# Maturing a nanobody against a Spo0E family phosphatase, one candidate at a time

The target is a Spo0E family sporulation regulatory protein-aspartic acid phosphatase from Bacillaceae, and the binder is a nanobody. Residues are numbered sequentially along each chain shown.

Target sequence: MGLQKKDDLEMVSKEILNLRNLMYMAKDRAGNMVDPMVIEISQLLDAKLNQHHELIELYKVEKRRNGYG

Starting nanobody sequence: QVQLQESGGGLVQAGGSLRLSCAASGNISSYFFVGWYRQAPGKEREFVASIILDGITNYADSVKGRFTISRDNAKNTVYLQMNSLKPEDTAVYYCAVGSDFDEFYGSNPGYWGQGTQVTVSS

The predicted pose of the binder on its target:
Amino acid sequence: MGLQKKDDLEMVSKEILNLRNLMYMAKDRAGNMVDPMVIEISQLLDAKLNQHHELIELYKVEKRRNGYG
Amino acid sequence: QVQLQESGGGLVQAGGSLRLSCAASGNISSYFFVGWYRQAPGKEREFVASIILDGITNYADSVKGRFTISRDNAKNTVYLQMNSLKPEDTAVYYCAVGSDFDEFYGSNPGYWGQGTQVTVSS
């Protein structure tokens, strides 16, 4: 895996952590009410988790090509 | 280090509008959290608004519906449009950035500017 892909993995992982913390704050503020912000964060978090999975799969494929492991 | 320069403050009548700008010396899009805080005399600095990298916005209840945060990554600038201003909005407004949730929302903030004064007269 190239340096850029590893940096992308680290960045997306950090984004996921930030979104989880933001979601907890938004949920705590909203209480039991349905909150559009919580919904938006949840949708973005799902997208980032999918992106993270794709980057991990690309890393596995690139490492097999480069490492012959 | 990023340097932040706020502008657009001033004196305005109640019910009026102002647009604040924050220009960054560094790449503002490298920060996950970007937003605004304010501090009135004798009060603690309080959260006003934030925008995260994909455009999700968060507002304090006291400004919801009246203030709009936006950013222009090409201009490396963040804006706060303030409408229907009230005397209670009188404060120094600070642009702020953070890479992590605790850095931005915690009591030990990352980076913010020198501030711009907003005064709303009744």
């Amino acid at each position: 895996m190239g340096l850029q892909k590893k940096d992308d993995l680290e960045m997306v992982s950090k984004e996921i952590l930030n979104l989880r913390n933001l979601m907890y704050m938004a949920k705590d503020r909203a209480g039991n009410m349905v909150d559009p912000m919580v919904i938006e964060i949840s949708q973005l978090l799902d997208a980032k988790l999918n992106q993270h999975h794709e980057l991990i799969e690309l890393y596995k494929v690139e490492k097999r090509r480069n490492g012959y492991g | 280090q990023v340097q932040l320069q706020e502008s657009g403050g001033g004196l305005v009548q109640a019910g009026g509008s102002l647009r604040l700008s924050c220009a960054a010396s560094g790449n503002i899009s490298s920060y996950f959290f970007v937003g605004w805080y304010r501090q009135a005399p004798g009060k603690e600095r309080e959260f006003v608004a934030s925008i995260i990298l994909d455009g999700i916005t968060n507002y304090a209840d006291s400004v919801k519906g009246r203030f709009t945060i936006s950013r222009d990554n090409a201009k490396n600038t963040v804006y706060l449009q303030m409408n229907s201003l009230k005397p209670e909005d009188t404060a120094v407004y600070y642009c702020a950035v953070g890479s992590d949730f605790d850095e931005f929302y915690g009591s030990n903030p990352g980076y913010w500017g020198q501030g711009t004064q907003v005064t709303v007269s009744s």

Every structure and every effect on binding described here was computed from models, not measured at the bench.

## Candidate 1: Tyr33, Pro54 and Leu57

The starting design was the first parent. This candidate combined phenylalanine 33 to tyrosine in CDR1 with aspartate 54 to proline and threonine 57 to leucine in CDR2. The modelled interaction got much weaker, and the parent was kept.

In the parent, the binder's Phe33 rested against target Asn18, Asp54 lay against target Leu44, and Thr57 only grazed target Met37. The candidate could not be placed reliably on the target, so its new contacts are unknown. Proline restricts the backbone, which may have disturbed the CDR2 loop, but with three substitutions made together none can be singled out.

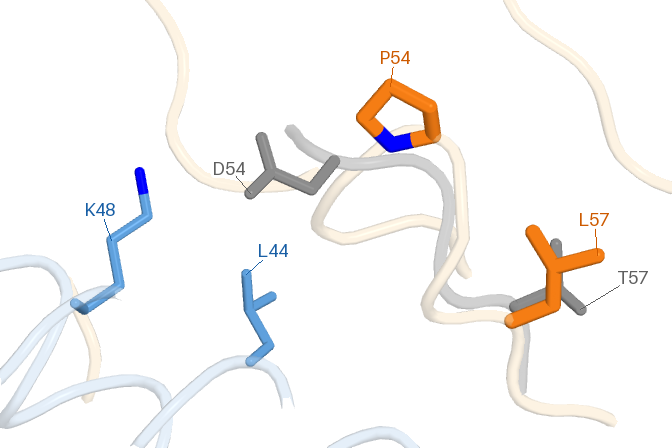
Aspartate 54 to proline and threonine 57 to leucine, laid onto the parent's pose, with the old side chains in gray, the new ones in orange and target residues Leu44 and Lys48 in blue. Throughout, dashed lines are the polar contacts of just the one model drawn; the text goes by what most predictions agree on, which may be fewer bonds.

## Candidate 2: Lys52, Val100 and Val101

Isoleucine 52 to lysine in CDR2 was joined by aspartate 100 to valine and phenylalanine 101 to valine in CDR3. The modelled interaction became much weaker, so the parent stayed in place.

The parent's Ile52 sat against target Leu22. Its Asp100 formed a salt bridge with target Lys14, while Phe101 covered target Asn21, Leu22 and Met25 and hydrogen-bonded to Asn18 through its backbone. No dependable pose emerged for the candidate. One plausible contribution is that Lys52 would bring a charge to a spot where a greasy side chain had met a greasy leucine. The two CDR3 changes may have mattered as well.

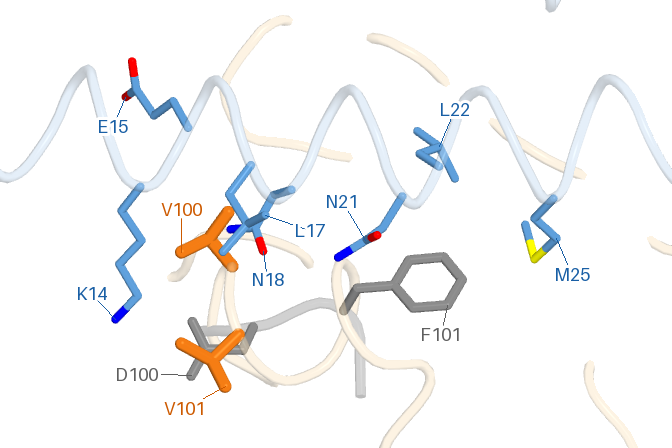
Phenylalanine 101 to valine and aspartate 100 to valine, laid onto the parent's pose, with target residues including Lys14, Asn18, Leu22 and Met25.

## Candidate 3: Arg55

Here a single substitution was made in CDR2, glycine 55 to arginine. The strength of the modelled interaction hardly changed, and the parent was not replaced.

Gly55 had no steady contact with the target. Arg55 reached target Leu44, and the neighbouring Leu53 of the binder also came to rest there, while Asp54 lost its own contact with that leucine. The likely reading is an even trade: different binder residues covered the same target residue.

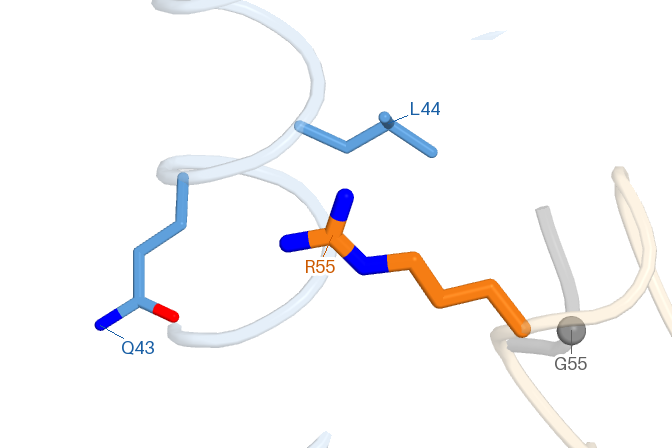
Glycine 55 to arginine, with target residues Gln43 and Leu44.

## Candidate 4: Arg55, Asp58 and Asp110

Glycine 55 to arginine appeared again, now with asparagine 58 to aspartate in CDR2 and glycine 110 to aspartate in CDR3. The modelled interaction got stronger, and this candidate became the new parent, carrying all three substitutions forward.

Asn58 had hydrogen-bonded to target Arg29 and rested against Met37. Asp58 kept the Met37 contact and formed a salt bridge with Arg29, a natural match of negative with positive charge that may have helped. Arg55 lay against Leu44, and Asp110 had no steady target contact.

The whole pose also shifted. Leu53 gained contacts with target Leu19 and Leu44, while Phe32 lost Glu15, Phe33 lost Asn18 and Asp54 lost Leu44. The gain therefore belongs to the combination, not to any one substitution.

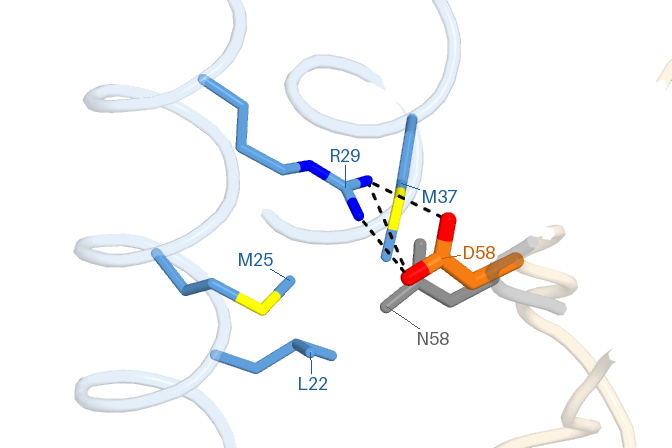
Asparagine 58 to aspartate, with target residues Leu22, Met25, Arg29 and Met37.

## Candidate 5: Ile53, Arg56 and Leu101

This candidate changed leucine 53 to isoleucine and isoleucine 56 to arginine in CDR2, and phenylalanine 101 to leucine in CDR3. The modelled interaction got much weaker, leaving the parent unchanged.

In the parent, Leu53 touched target Glu15, Leu19 and Leu44. Ile56 nestled among Met37, Glu40, Ile41 and Leu44, and Phe101 covered Asn18, Asn21, Leu22 and Met25 while keeping its backbone hydrogen bond to Asn18. The model could not settle on a pose for the candidate. Arg56 would set a charge against the greasy Met37, Ile41 and Leu44, which probably suits them poorly, but the share of each substitution is unknown.

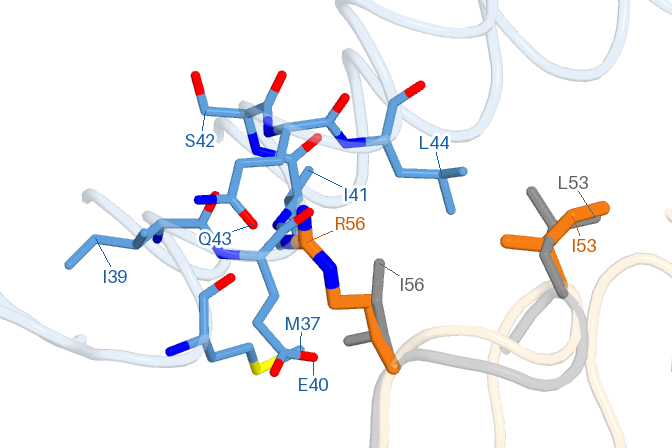
Isoleucine 56 to arginine and leucine 53 to isoleucine, laid onto the parent's pose, with target residues including Met37, Glu40, Ile41 and Leu44.

## Candidate 6: Gly55

Arginine 55 was returned to glycine, with the parent's other substitutions left in place. The modelled interaction became much weaker, and the parent held.

Arg55 had rested against target Leu44. Glycine has no side chain with which to do so, and the candidate had no reliable pose. Because this was a single change, the loss can be assigned to position 55. Adding the same arginine to the starting design had made almost no difference, so its value seems to depend on its surroundings. One contact with Leu44 does not fully explain so large a drop.

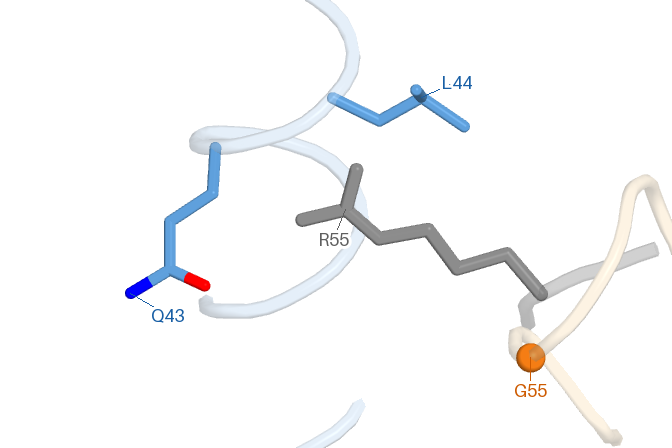
Arginine 55 to glycine, laid onto the parent's pose, with target residues Gln43 and Leu44.

## Candidate 7: Arg99, Arg101 and Ser105

Three CDR3 residues changed: serine 99 to arginine, phenylalanine 101 to arginine and tyrosine 105 to serine. The modelled interaction got weaker, though not drastically, and the parent remained.

Arg99 kept the backbone hydrogen bond to target Asn18 that Ser99 had made. At 101 much more was lost: Phe101 had covered Asn18, Asn21, Leu22 and Met25, whereas Arg101 merely brushed Asn18, Leu22 and Met25 and lost its backbone hydrogen bond. Tyr105 had only skimmed Met25, and Ser105 had no steady contact. Swapping a greasy aromatic ring for a charged chain beside Leu22 and Met25 is the likeliest source of the loss, though the three changes were not separated.

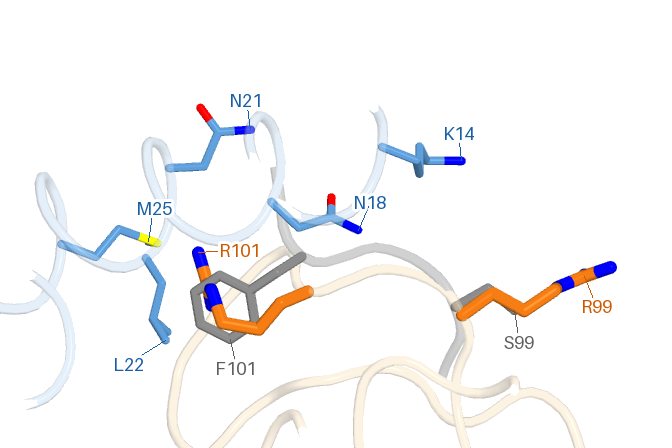
Phenylalanine 101 to arginine and serine 99 to arginine, with target residues including Lys14, Asn18, Leu22 and Met25.

## Candidate 8: Gly102

Aspartate 102 in CDR3 was changed to glycine. The modelled interaction stayed about as strong as before, and the parent was retained.

Asp102 had no steady contact with the target, and Gly102 gained only a glancing one with Asn21. With so little at stake on either side of the change, a near-neutral result is what the contacts would suggest.

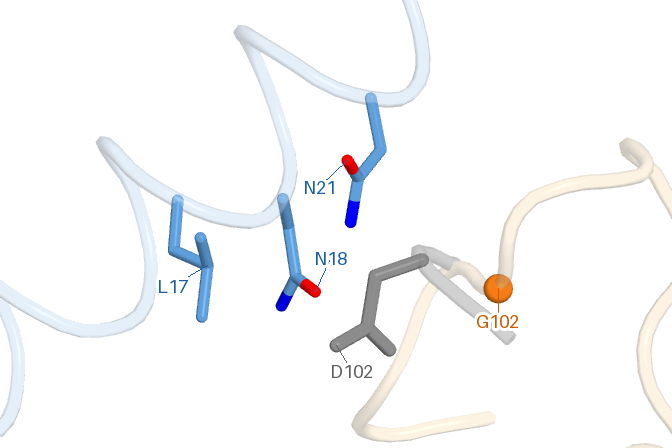
Aspartate 102 to glycine, with target residues Leu17, Asn18 and Asn21.

## Candidate 9: Ser52

A single CDR2 substitution took isoleucine 52 to serine. The modelled interaction got much weaker, and the parent was kept.

Ile52 had been pressed against target Leu22. Serine is smaller and polar, so it offers less greasy surface to that leucine, and this probably contributed to the loss. The candidate itself had no trustworthy pose. Unlike the earlier lysine at this position, Ser52 came alone, so the drop can be tied to position 52.

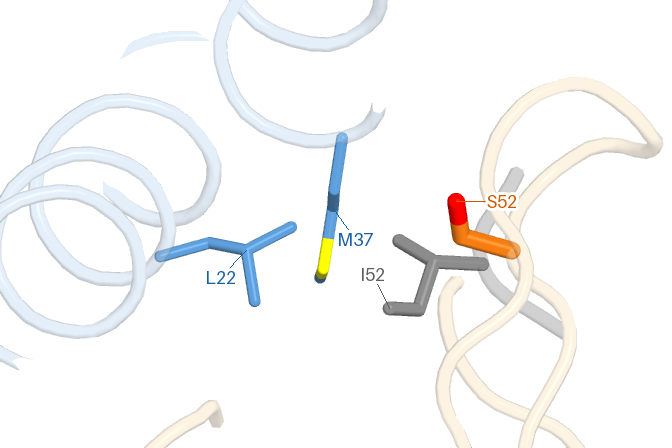
Isoleucine 52 to serine, laid onto the parent's pose, with target residues Leu22 and Met37.

## Candidate 10: Val53, Lys56 and Glu100

Leucine 53 to valine and isoleucine 56 to lysine, both in CDR2, were combined with aspartate 100 to glutamate in CDR3. The modelled interaction became much weaker, so nothing was carried forward.

Leu53 had touched target Glu15, Leu19 and Leu44, and Ile56 had met Met37, Glu40, Ile41 and Leu44. Asp100 had paired with Lys14, and Glu100 would retain the negative charge on a longer side chain. Once more there was no dependable placement. Lys56, like Arg56 before it, would put a charge among mainly greasy target residues, a likely handicap but not one isolated here.

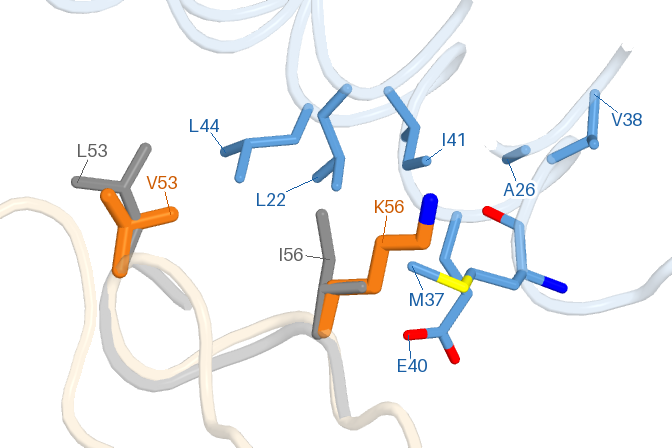
Leucine 53 to valine and isoleucine 56 to lysine, laid onto the parent's pose, with target residues including Met37, Glu40, Ile41 and Leu44.

## Candidate 11: Leu32, Lys58 and Thr100

This candidate carried phenylalanine 32 to leucine in CDR1, aspartate 58 to lysine in CDR2 and aspartate 100 to threonine in CDR3. The modelled interaction got much weaker, and the parent stood.

Phe32 had rested on target Asn18 and Leu19, Asp58 had formed its salt bridge with Arg29 while touching Met37, and Asp100 had paired with Lys14. The candidate's own contacts could not be modelled with confidence. Lys58 would place positive charge near the positive Arg29, so repulsion is a reasonable suspect, with the other two changes possibly adding to the loss.

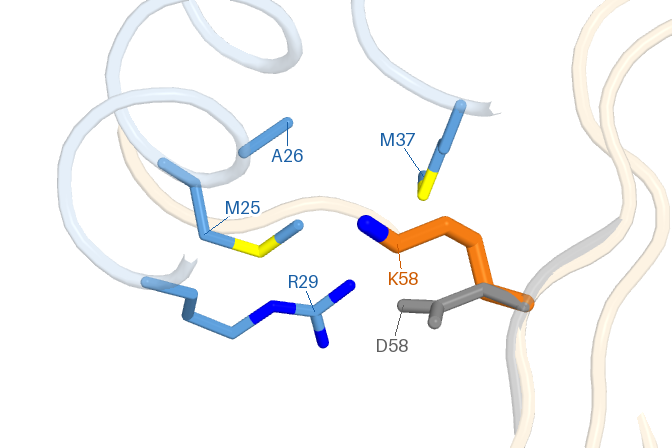
Aspartate 58 to lysine, laid onto the parent's pose, with target residues Met25, Ala26, Arg29 and Met37.

## Candidate 12: Glu32, Tyr56 and Asn102

Phenylalanine 32 became glutamate in CDR1, isoleucine 56 became tyrosine in CDR2, and aspartate 102 became asparagine in CDR3. The modelled interaction was much weaker, and the parent was not displaced.

Phe32 had covered target Asn18 and Leu19, and Ile56 had touched Met37, Glu40, Ile41 and Leu44. Asp102 had no steady contact to lose. No pose could be trusted for the candidate. Tyr56 is bulkier than isoleucine and may not have fitted the same space, but Glu32 also replaced a greasy ring with a charge, and the two effects cannot be separated.

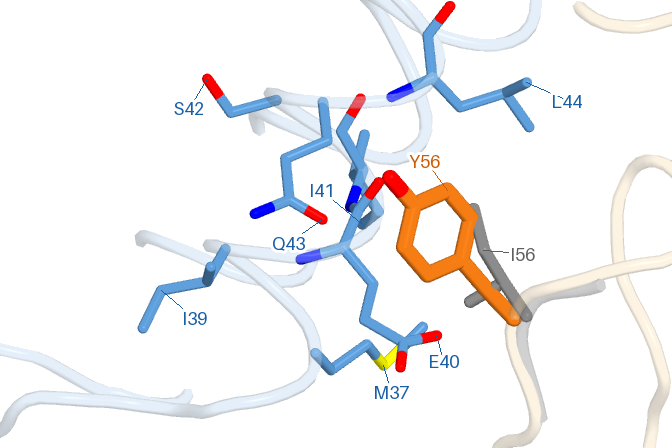
Isoleucine 56 to tyrosine, laid onto the parent's pose, with target residues including Met37, Glu40, Ile41 and Leu44.

## Candidate 13: Asn58, Asn100 and Arg102

Aspartate 58 to asparagine in CDR2 was tried with aspartate 100 to asparagine and aspartate 102 to arginine in CDR3. The modelled interaction got weaker, and the parent was kept.

Asn58 lost the salt bridge with target Arg29 and kept only a light touch on Met37. Asn100 lost the salt bridge with Lys14 and had no steady contact, while Arg102 just brushed Met25. Asparagine carries no charge, so neither pairing could persist as a salt bridge, which probably accounts for part of the loss.

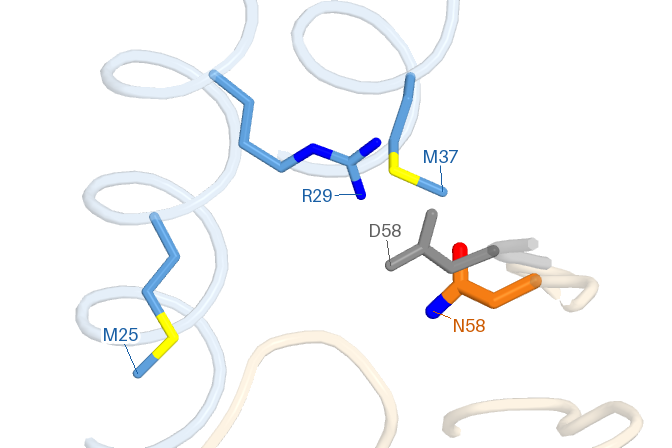
Aspartate 58 to asparagine, with target residues Met25, Arg29 and Met37.

## Candidate 14: Tyr55, Gly99 and Tyr101

The substitutions were arginine 55 to tyrosine in CDR2, with serine 99 to glycine and phenylalanine 101 to tyrosine in CDR3. The modelled interaction became much weaker, and the parent remained.

Arg55 had rested on target Leu44. Ser99 had hydrogen-bonded to Asn18 through its backbone, and Phe101 had done the same while covering Asn18, Asn21, Leu22 and Met25. Tyr101 would keep the aromatic ring but add a polar hydroxyl, perhaps unwelcome near Leu22 and Met25. With no reliable pose and three changes at once, the cause stayed open.

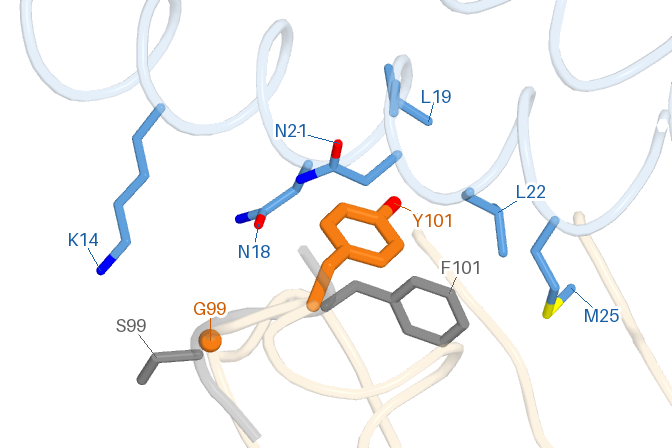
Phenylalanine 101 to tyrosine and serine 99 to glycine, laid onto the parent's pose, with target residues including Asn18, Asn21, Leu22 and Met25.

## Candidate 15: Tyr55

Arginine 55 to tyrosine was now made alone. The modelled interaction again got much weaker, and the parent did not change.

This showed that Tyr55 was enough by itself to cause a large predicted loss, without clearing the two CDR3 changes that had accompanied it before. Tyrosine exchanges a long, flexible, positively charged chain for an uncharged ring, which may suit this site less well. Still, the parent's single contact with target Leu44 does not explain the size of the effect, and the candidate's pose was unreliable.

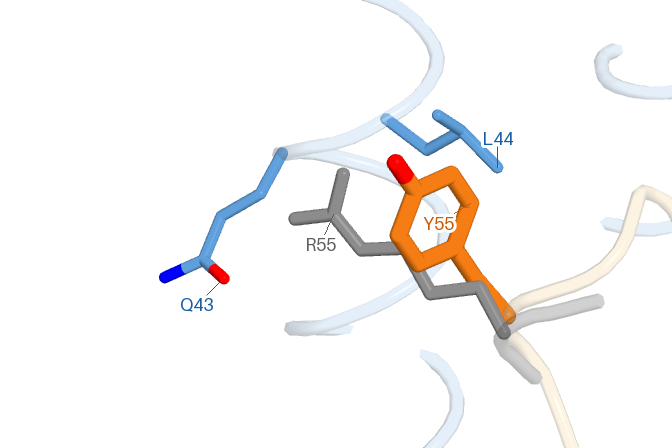
Arginine 55 to tyrosine, laid onto the parent's pose, with target residues Gln43 and Leu44.

## Candidate 16: Val56

Isoleucine 56 in CDR2 was changed to valine. The modelled interaction was essentially unchanged in strength, so the parent was retained.

Val56 kept the contacts with target Met37, Glu40 and Ile41 and lost only the one with Leu44. Valine is slightly smaller than isoleucine but just as greasy, which probably explains why the substitution was tolerated.

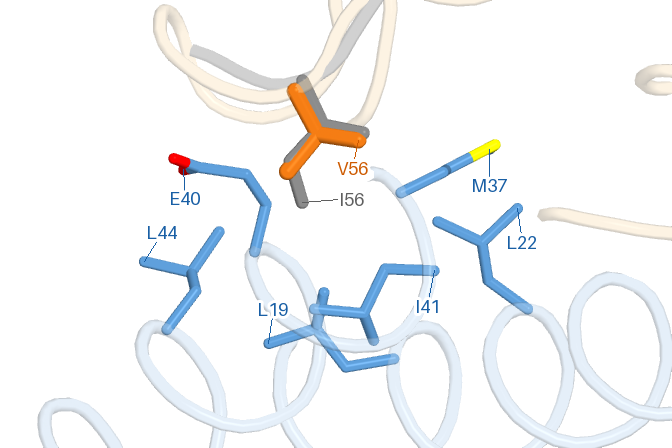
Isoleucine 56 to valine, with target residues including Met37, Glu40, Ile41 and Leu44.

## Candidate 17: Arg105

Tyrosine 105 in CDR3 was changed to arginine. The modelled interaction kept about the same strength, and the parent stayed.

Tyr105 had only a light touch on target Met25, and Arg105 had no steady contact. Nearby, the binder's Glu103 gained contacts with target Asn21 and Tyr24. Little was lost at position 105 itself, and the new contacts brought no clear predicted benefit.

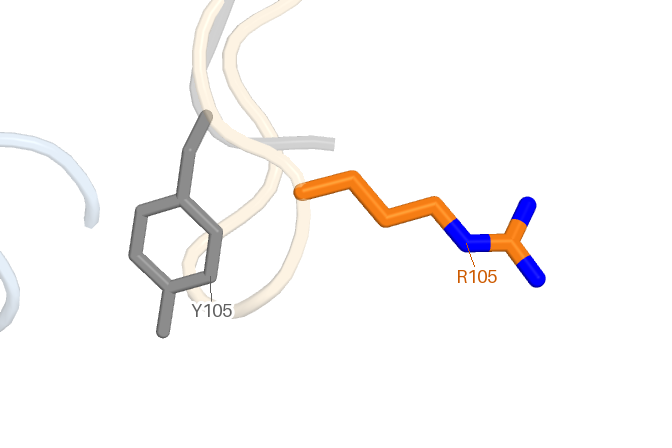
Tyrosine 105 to arginine, with the old binder laid onto the new pose and no target residue close enough to be drawn.

## Candidate 18: Ser106

Glycine 106 in CDR3 was changed to serine. The modelled interaction got stronger, and this candidate became the new parent, adding Ser106 to Arg55, Asp58 and Asp110.

Neither Gly106 nor Ser106 had a steady contact with the target, so any benefit must be indirect. Ile56 gained target Leu22, and Phe104 gained both Leu22 and Met25. In exchange, Phe32 lost Leu19, Ser99 lost its backbone hydrogen bond to Asn18, and Asp100 lost its salt bridge with Lys14. Serine allows the backbone less freedom than glycine, which may have favoured a loop shape that buries more greasy surface.

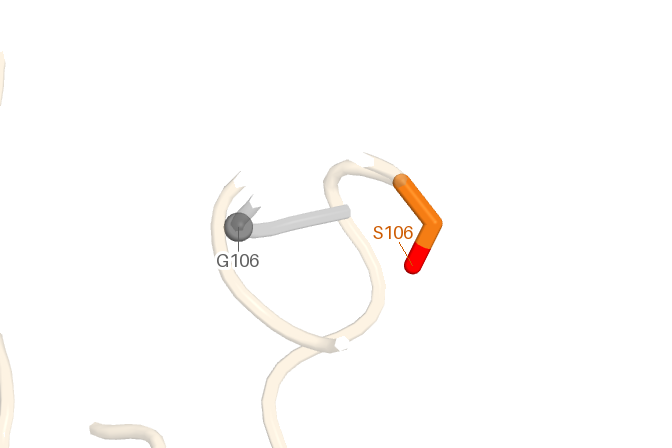
Glycine 106 to serine, with the old binder laid onto the new pose and no target residue close enough to be drawn.

## Candidate 19: Asn55

Arginine 55 in CDR2 was changed to asparagine. The modelled interaction became much weaker, and the parent was kept.

In this parent, Arg55 formed a salt bridge with target Glu40 and a hydrogen bond with Gln43. Asparagine is shorter and uncharged, so it could not replace the salt bridge, a likely reason for the loss. The candidate had no dependable pose to show what it did instead.

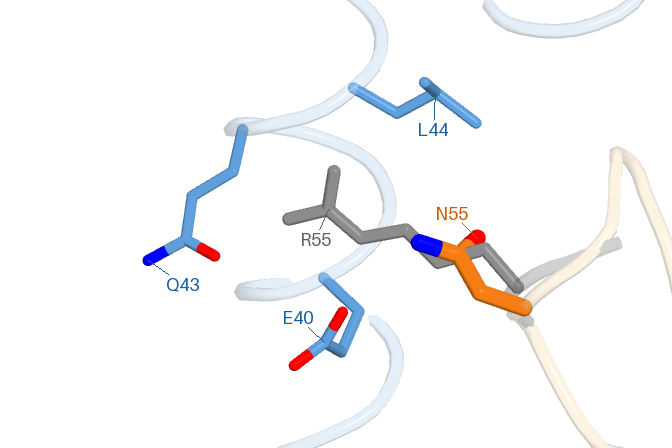
Arginine 55 to asparagine, laid onto the parent's pose, with target residues Glu40, Gln43 and Leu44.

## The final design

The best design overall was the one carrying Arg55, Asp58, Ser106 and Asp110. Its modelled interaction was much stronger than that of the starting nanobody, and confidence in its predicted interface was moderate.

Final nanobody sequence: QVQLQESGGGLVQAGGSLRLSCAASGNISSYFFVGWYRQAPGKEREFVASIILDRITDYADSVKGRFTISRDNAKNTVYLQMNSLKPEDTAVYYCAVGSDFDEFYSSNPDYWGQGTQVTVSS

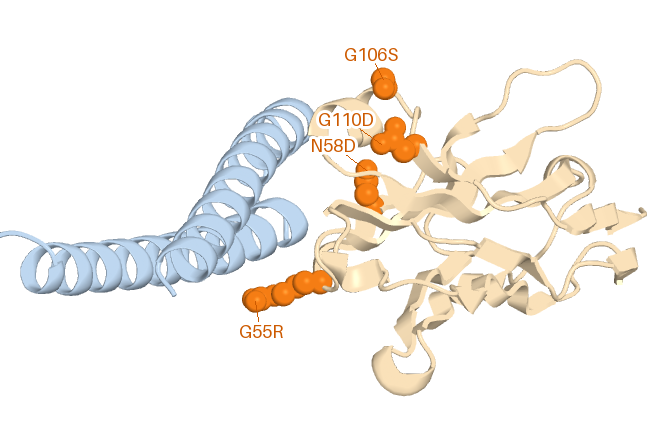
The whole final complex, with the target in pale blue, the binder in pale orange and the side chains that differ from the start as orange spheres.

## What this target wants from a binder

The predictions favored a greasy core flanked by well-matched charges. In CDR2, position 52 wanted a greasy side chain against target Leu22: isoleucine served, serine alone brought a large loss, and lysine did no better in company. Position 56 also favored a greasy residue of modest size, facing Met37, Glu40 and Ile41. Valine was tolerated there, while arginine, lysine and tyrosine appeared only in much weaker combinations. Leu53 spanned Glu15, Leu19 and Leu44, and its isoleucine and valine versions were likewise never tested alone.

Around that core, charge mattered. Position 55 favored arginine, finally placed near Glu40 and Gln43; glycine, tyrosine and asparagine each caused a large loss on their own once the pose had shifted. Position 58 appeared to favor aspartate opposite Arg29, with asparagine and lysine both appearing in weaker combinations.

In CDR3, Phe101 covered Asn18, Asn21, Leu22 and Met25. Valine, leucine, arginine and tyrosine there all came with losses, but always alongside other changes, so keeping phenylalanine is the cautious choice. Phe32 in CDR1 deserves similar care on thinner evidence. The salt bridge from Asp100 to Lys14 looked dispensable, since the final design lacked it.

Positions 102 and 105 tolerated single changes, to glycine and arginine respectively. Ser106 helped without touching the target, a reminder that loop shape can matter as much as direct contact, while the contribution of Asp110 was never isolated. Above all, the predictions advise against placing charge or extra polarity against Leu22, or positive charge beside Arg29.